The target is the S-adenosylmethionine decarboxylase proenzyme from Rhodobacterales.

Target sequence: MSAVLPSLGVHLLADFFDSTALYDPDPAEEALTRAAIAANAHVLDVETHDFGQRAGFTGVALLAESHISIHTWPEHGYAAIDIFMCGDAEPQRSLEVLKSYFRPQRLEVQSIKRGLIRQNVPRLAVAGF

Starting minibinder: HKKKLTPEKRKALQNMLAFYQQGLRDVEEYIRENPDGDNSQQRAYRAHAIILIQVVKEMLKQN

A model of the two together, with the target as the first chain:
Amino acid sequence: MSAVLPSLGVHLLADFFDSTALYDPDPAEEALTRAAIAANAHVLDVETHDFGQRAGFTGVALLAESHISIHTWPEHGYAAIDIFMCGDAEPQRSLEVLKSYFRPQRLEVQSIKRGLIRQNVPRLAVAGF
Amino acid sequence: HKKKLTPEKRKALQNMLAFYQQGLRDVEEYIRENPDGDNSQQRAYRAHAIILIQVVKEMLKQN
Repeated sequence: MSAVLPSLGVHLLADFFDSTALYDPDPAEEALTRAAIAANAHVLDVETHDFGQRAGFTGVALLAESHISIHTWPEHGYAAIDIFMCGDAEPQRSLEVLKSYFRPQRLEVQSIKRGLIRQNVPRLAVAGF
Repeated sequence: HKKKLTPEKRKALQNMLAFYQQGLRDVEEYIRENPDGDNSQQRAYRAHAIILIQVVKEMLKQN
């Protein structure tokens, strides 16, 4: 299948299985920063929230009109990755950085088409996410 | 120490919050209207959106 993405924005949802680096949010902040920079995005802030007791963490890279978010479940060896970017950004480069950081043994990547339909509004109106 | 919440960061956080809140409403409506269909992707997105909404709200509390 072609890797053609929507023209208004690119929304990548990645599932990382049997991953490493799922416990410590501090180096993940640096990884998120590198991921955003790799995609040619302007970073406004990066923040993590540690759930404590080795339960995992959530991380967010806040970009002007874009974002990267991650959530880890160490008990399952799993990380959920959400990359949404507009404009000339290159979200695949962010995915490569995060793949190198988490080193999953297997991953699934989906381009999510936001086909959630508003009444009397065609798919184009919802494609802006 | 927390980073100071500039007007630009506050606006970006508010936009991100609205993004996930709208996404959550849309995906919950889809799931409700398609209970017998394959909606595993939508349920995964729903779970992620719920977490992100809480995280963004916490970030908006910082000063």

All structures and outcomes described here are computed predictions, and none has been verified by measurement.

The first step applies p.Leu13Ile and p.Asp26Asn to the starting design, and the pair ranks worse. In the binder's first helix, Leu13 rests against target Leu62, while Asp26 only grazes target Arg114. The variant cannot be placed reliably on the target. A β-branched isoleucine may fit the helix or Leu62 less well, but the lost charge could also matter. The starting design remains the incumbent.

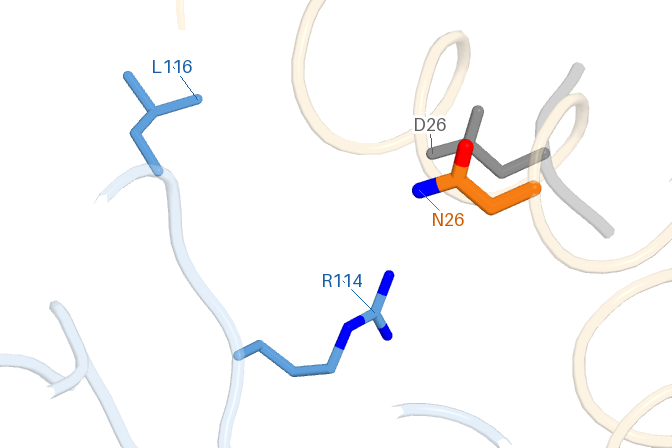
The p.Asp26Asn substitution near target Arg114 and Leu116, with the old side chain gray, the new one orange and target residues blue. Dashes in these pictures mark polar contacts in a single prediction; the discussion ignores those that don't recur across predictions.

Step 2, p.Lys9Thr with p.Ser40Lys, leaves the ranking about level. Binder Lys9 lies against target Asp45 and Leu62; threonine gives up Leu62 but hydrogen-bonds to Asp45. In the second helix, Lys40 forms a salt bridge with target Glu108, where serine had no steady partner. The pose shifts and other contacts are traded, for no net benefit, so neither substitution is kept.

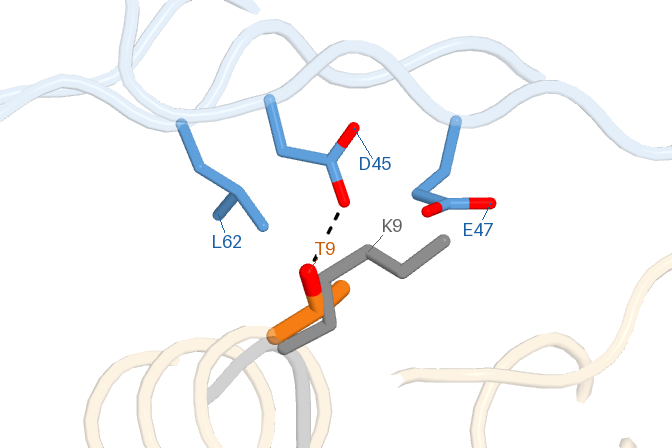
Target Asp45, Glu47 and Leu62 around p.Lys9Thr, with the old binder laid onto the new pose.

In step 3, p.Lys9His alone is predicted to weaken binding. No dependable pose emerges. Histidine is shorter than lysine and mostly uncharged, and its ring may suit target Asp45 less well than either a flexible cation or threonine's small hydroxyl.

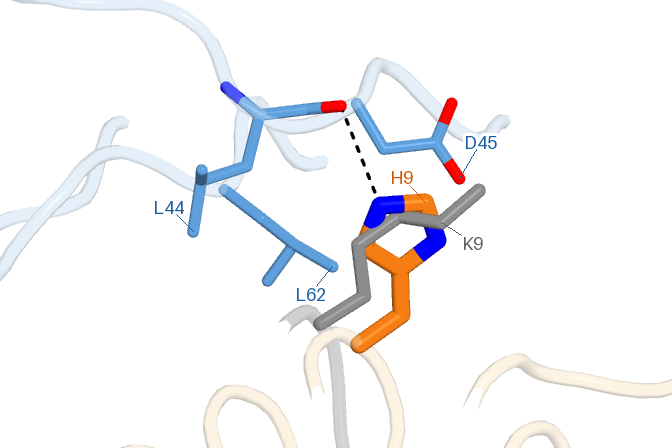
The p.Lys9His site beside target Leu44, Asp45 and Leu62.

Step 4 combines p.Lys2Asn and p.Leu13Ser, which the calculation disfavors. Binder Lys2, in the N-terminal loop, hardly reaches target Glu47, whereas Leu13 makes a nonpolar contact with target Leu62. Small, polar serine seems the likelier cause, though the paired change and an uncertain pose leave this unproven.

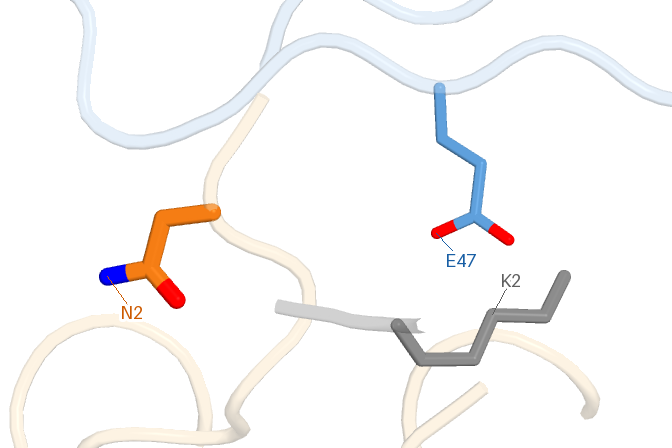
Target Glu47 and p.Lys2Asn, with the variant laid onto the earlier design's pose.

With p.Phe19Val, step 5 ranks worse. From the first helix, binder Phe19 reaches target His67, Phe84 and Phe129. The valine variant has no reliable pose, plausibly because a short, branched side chain cannot span this cluster of rings.

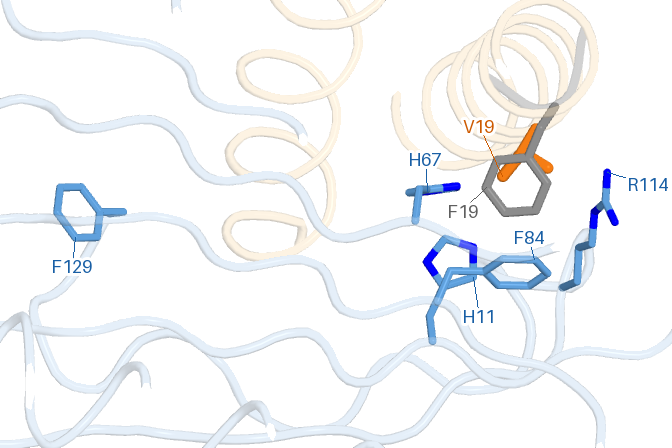
The p.Phe19Val site among target His11, His67, Phe84, Arg114 and Phe129.

Step 6 pairs p.Phe19Met with p.Ile51Val, and predicted binding weakens. Methionine keeps binder position 19 nonpolar but removes its flat ring, while valine shortens the second-helix side chain that meets target His71 and Trp73. Either loss could explain why the complex is no longer modelled with confidence.

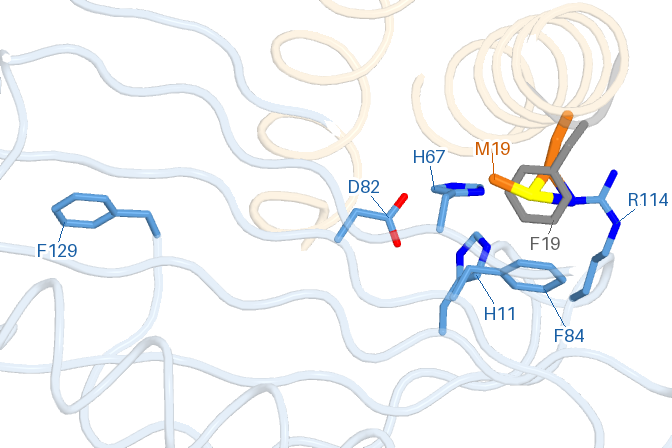
Target His11, His67, Asp82, Phe84 and Phe129 around p.Phe19Met.

In step 7, p.Met16Ser and p.Gln62His together rank far worse. Binder Met16 stretches from the first helix across target Val60 and His67, while Gln62, in the C-terminal loop, only brushes target Glu47. The variant's placement is uncertain. Losing methionine's long nonpolar chain is the more plausible cause, although it is not tested alone.

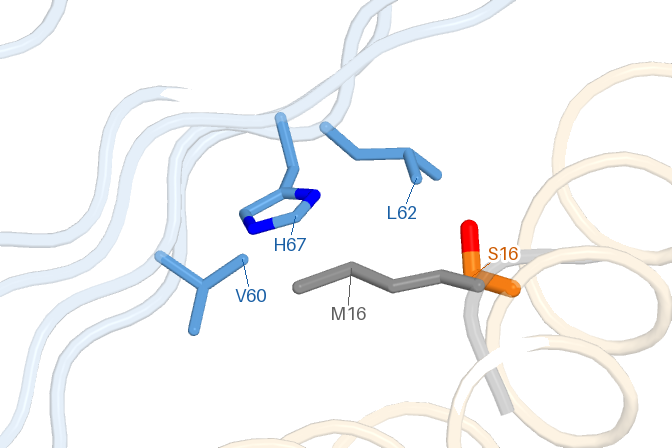
The p.Met16Ser site facing target Val60, Leu62 and His67.

Step 8, p.Phe19Ser with p.Gln62Trp, is disfavored by the calculation. Serine removes the binder's ring from beside target His67, Phe84 and Phe129, and tryptophan adds bulk at the margin near target Glu47. There is no trustworthy pose to inspect, but the result agrees with a need for a ring at position 19.

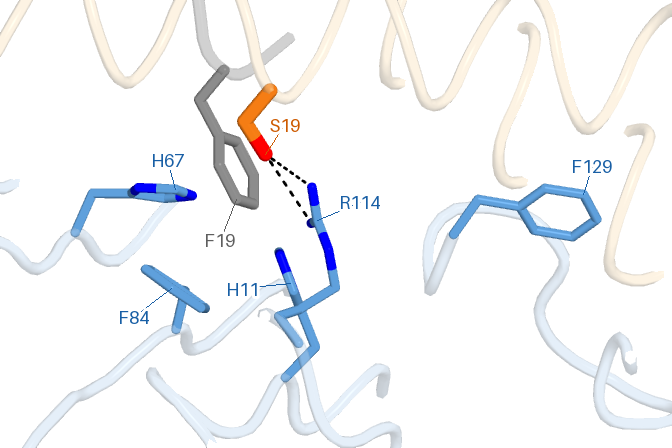
Target His11, His67, Phe84, Arg114 and Phe129 around p.Phe19Ser.

The substitutions of step 9, p.Lys9Met and p.His48Asn, are predicted to weaken binding. Methionine removes the binder's positive charge next to target Asp45. Asparagine replaces a second-helix ring that hydrogen-bonds to target Ser69 with a smaller amide. The model settles on no clear arrangement, and the two effects cannot be separated.

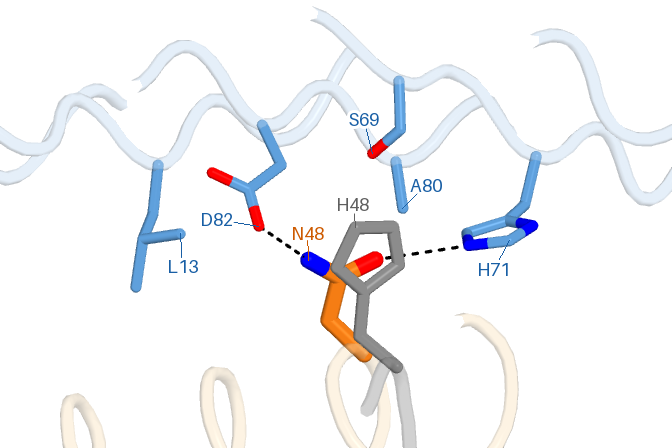
The p.His48Asn site near target Leu13, Ser69, His71, Ala80 and Asp82.

Step 10 introduces p.Gln41Arg, which is predicted to strengthen binding. Binder Gln41, early in the second helix, hydrogen-bonds to target Gln110. Arginine keeps that bond and also lies against target Phe129. The pose shifts, bringing binder Tyr30 to target Gly128 and binder Tyr45 to target Phe129. Greater reach and a positive charge may both help at this edge of the site. This design becomes the incumbent.

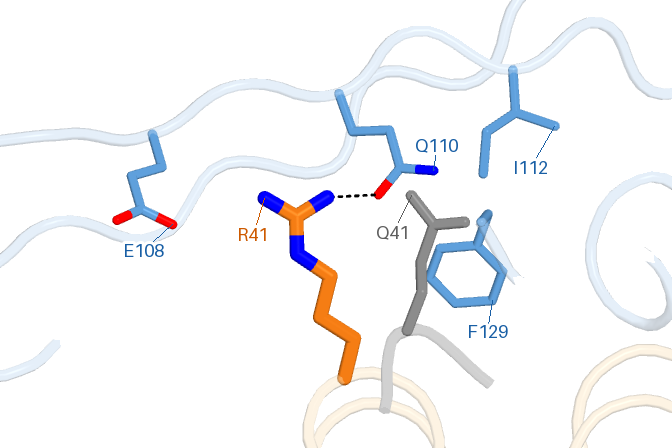
Target Glu108, Gln110, Ile112 and Phe129 around p.Gln41Arg.

Step 11 makes p.Glu8Ala and p.Glu29Lys, and the design ranks far worse. Both sit in the binder's first helix. Glu8 leans on target Leu44, which alanine scarcely reaches. Glu29 forms a salt bridge with target Arg123, whereas lysine, sharing arginine's charge, finds no steady partner. Binder Tyr30 also leaves target Gly128. Both lost packing and reversed charge may contribute.

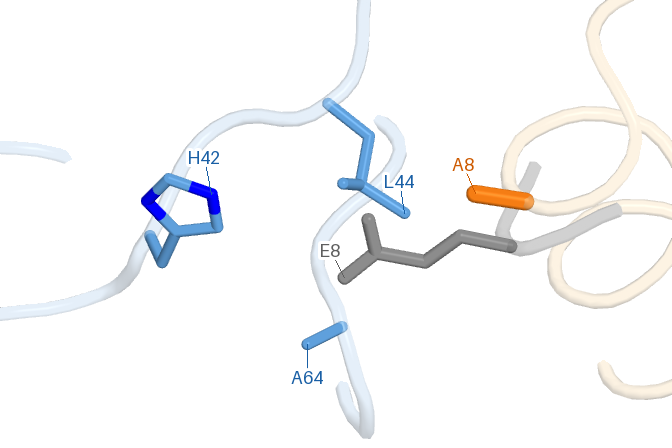
The p.Glu8Ala site beside target His42, Leu44 and Ala64.

In step 12, p.Asp26Glu with p.Glu29Lys ranks worse. In the incumbent, binder Asp26 and Glu29 both form salt bridges with target Arg123. Glu26 instead lies along that arginine and hydrogen-bonds to the backbone of target Leu124 and Ala125, while Lys29 makes no lasting contact. The new bonds apparently do not repay the lost charge pairing.

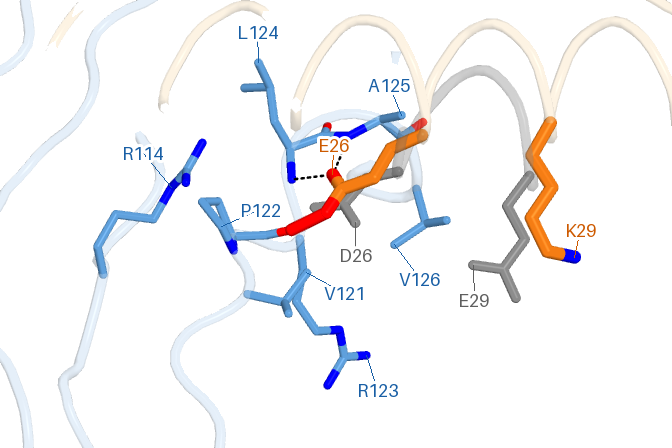
The p.Asp26Glu and p.Glu29Lys sites with target Arg114 and Val121 through Val126.

Step 13, p.His48Tyr with p.Ile51Tyr, is strongly disfavored. Binder His48 hydrogen-bonds to target Ser69 and touches Ala80 and Asp82; tyrosine keeps these partners, adding target His71 and a bond to the Ser69 backbone. Binder Tyr51 retains target His71 but trades Trp73 for Phe51, and binder Val55 loses target His49. The contacts do not readily explain so large a drop, though two bulkier side chains may crowd the interface.

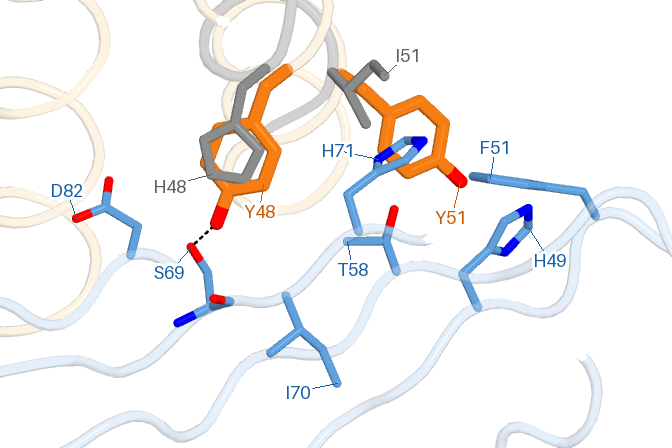
Target His49, Phe51, Thr58, Ser69, His71 and Asp82 around p.His48Tyr and p.Ile51Tyr.

With p.Phe19His in step 14, predicted binding is essentially unchanged. Binder Phe19 now touches target His11, His67, Phe84 and Arg114. Histidine keeps only His67, while binder Arg41 gains a salt bridge with target Asp15. Set beside the valine result, this suggests that a flat ring matters more here than hydrophobicity alone. The incumbent keeps Phe19.

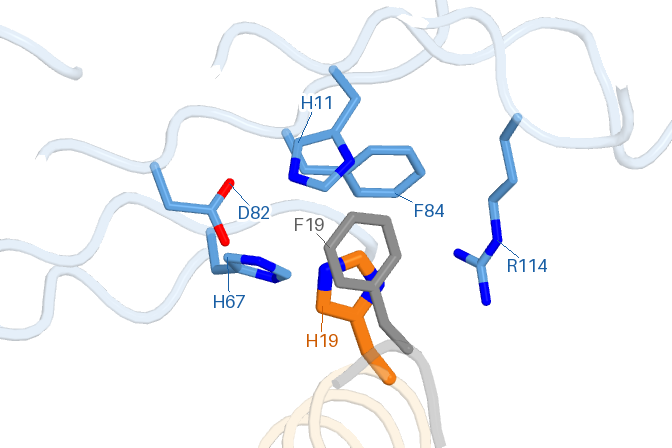
The p.Phe19His site among target His11, His67, Asp82, Phe84 and Arg114.

Step 15 combines p.Leu13Ala and p.Phe19Ala and is predicted to weaken binding greatly. Only methyl groups remain where the binder met target Leu62 and the cluster of His11, His67 and Phe84. No convincing pose results, probably because two packing sites on the first helix are stripped at once.

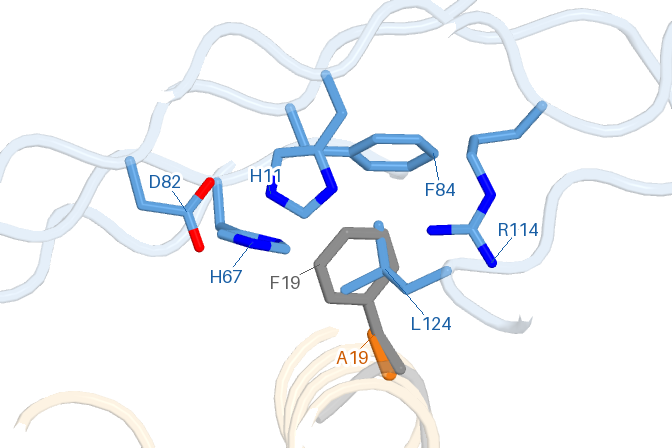
Target His11, His67, Phe84, Arg114 and Leu124 around p.Phe19Ala.

Step 16 combines p.Lys3Ser and p.Gln42Met and is favored by the calculation. Binder Lys3 gives up a salt bridge from the N-terminal loop to target Asp45, and Gln42, in the second helix, gives up faint contact with target Gly128 and Phe129. Neither new residue has a steady partner in this model, so the local contacts do not explain the gain. A salt bridge appears between binder Arg41 and target Asp15, but it also appears in step 14 without net benefit. Both substitutions join the incumbent.

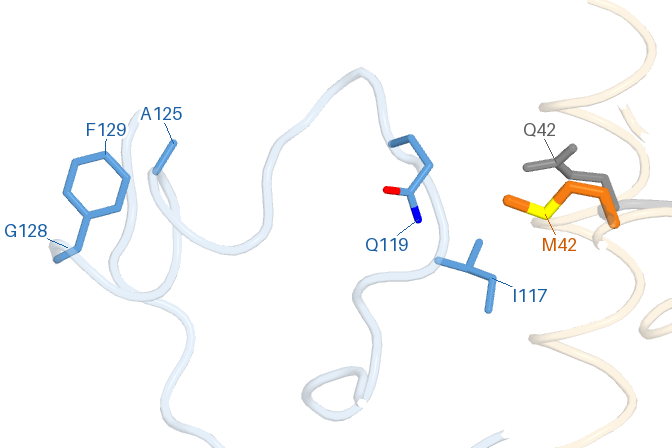
The p.Gln42Met site near target Ile117, Gln119, Ala125, Gly128 and Phe129.

In step 17, p.Phe19His with p.His48Phe ranks better. Binder His19 keeps target His11, His67 and Phe84, loses Arg114 and adds a hydrogen bond to Asp82. Binder Phe48 cannot hydrogen-bond to target Ser69 as histidine does, but still covers Ser69, Ile70, Ala80 and Asp82 and extends to His71. Since His19 alone is neutral in step 14, fuller nonpolar packing by Phe48 may drive the gain, or the two may cooperate around target Asp82. Both are carried forward.

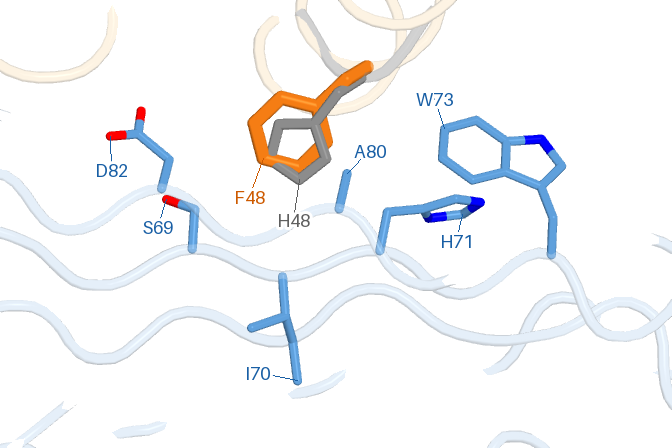
Target Ser69, Ile70, His71, Trp73, Ala80 and Asp82 around p.His48Phe.

Step 18 makes p.Arg41Glu and p.Ala47Val, and predicted binding falls sharply. Binder Arg41 pairs with target Asp15 and lies against Gln110, Val121 and Leu124, so glutamate would bring like charges together. Binder Ala47 sits against target Trp73, where valine may be too bulky. With no secure pose for the variant, either explanation remains possible.

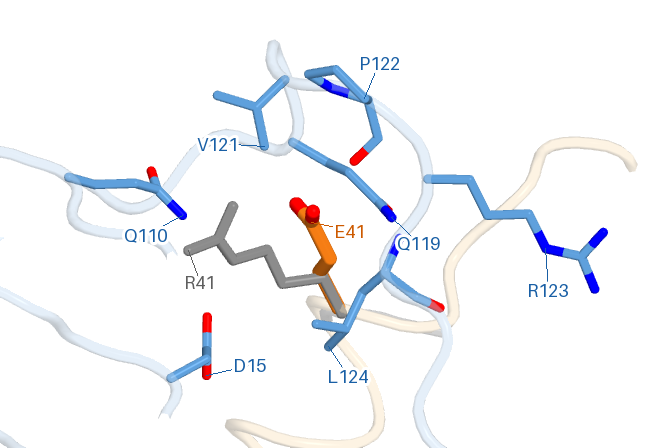
Target Asp15, Gln110, Val121 and Leu124 around p.Arg41Glu, with the variant laid onto the earlier design's pose.

Step 19, p.Ser3Lys with p.Phe48Tyr, ranks far worse. In the incumbent, binder Ser3 now hydrogen-bonds to target Asp45, whereas the restored lysine holds no steady contact. Binder Tyr48 bonds to the side chain and backbone of target Ser69 but no longer touches Ile70. Binder Lys9 also loses target Leu62, and binder Ala47 loses target Trp73. As in step 13, the extra hydroxyl may be costly to accommodate despite its hydrogen bonds, although neither step isolates it.

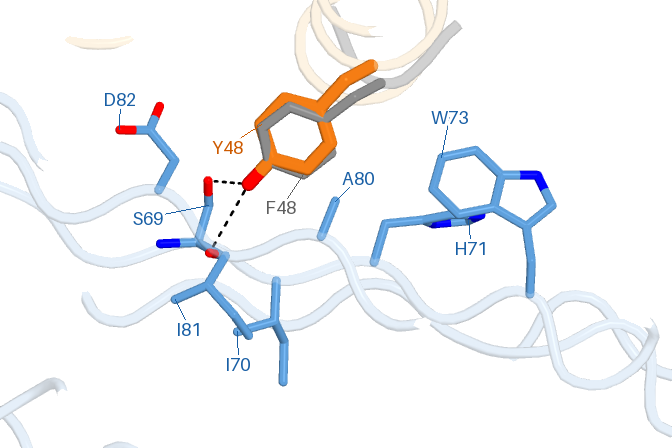
The p.Phe48Tyr site against target Ser69, Ile70, His71, Trp73, Ala80 and Asp82.

The best design overall is that of step 17, carrying p.Lys3Ser, p.Phe19His, p.Gln41Arg, p.Gln42Met and p.His48Phe. It ranks far better than the start, and its interface is predicted with confidence.

Final sequence: HKSKLTPEKRKALQNMLAHYQQGLRDVEEYIRENPDGDNSRMRAYRAFAIILIQVVKEMLKQN

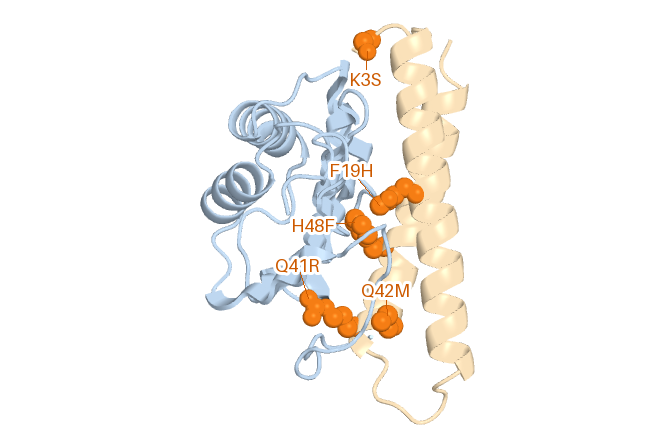
The whole final complex, with the target pale blue, the binder pale orange and the side chains that differ from the start as orange spheres.

The predictions favor two helices laying mostly nonpolar side chains across the target's strands. On the binder's first helix, that means Ala12 and Leu13 against target Leu62 and a long nonpolar Met16 over target Val60 and His67. Binder position 19 does best with a flat ring, phenylalanine or histidine, beside target His11, His67 and Phe84. On the second helix, the favored arrangement has Phe48 over target Ser69 to His71, Ala80 and Asp82, with small Ala47 and aliphatic Ile51 at target Trp73. Binder Tyr20, Tyr45, Leu52, Val55 and Met59 also line the interface but are never varied.

Around this core, the calculation favors polar partners for the target's acids: binder Arg41 near target Asp15, and binder Lys9 and Ser3 near target Asp45. Binder Met42 meets target Ile117 in the final model, though its own contribution is unknown. Designs rank worse when they shrink binder positions 13 or 16, remove the ring at 19, put histidine at 9 or tyrosine at 48, or reverse the charge at 29 or 41. Apart from histidine at 9 and valine at 19, these cautions rest on paired substitutions. Added hydrogen bonds are by themselves a poor guide to predicted binding here, where shape and charge appear to count for more.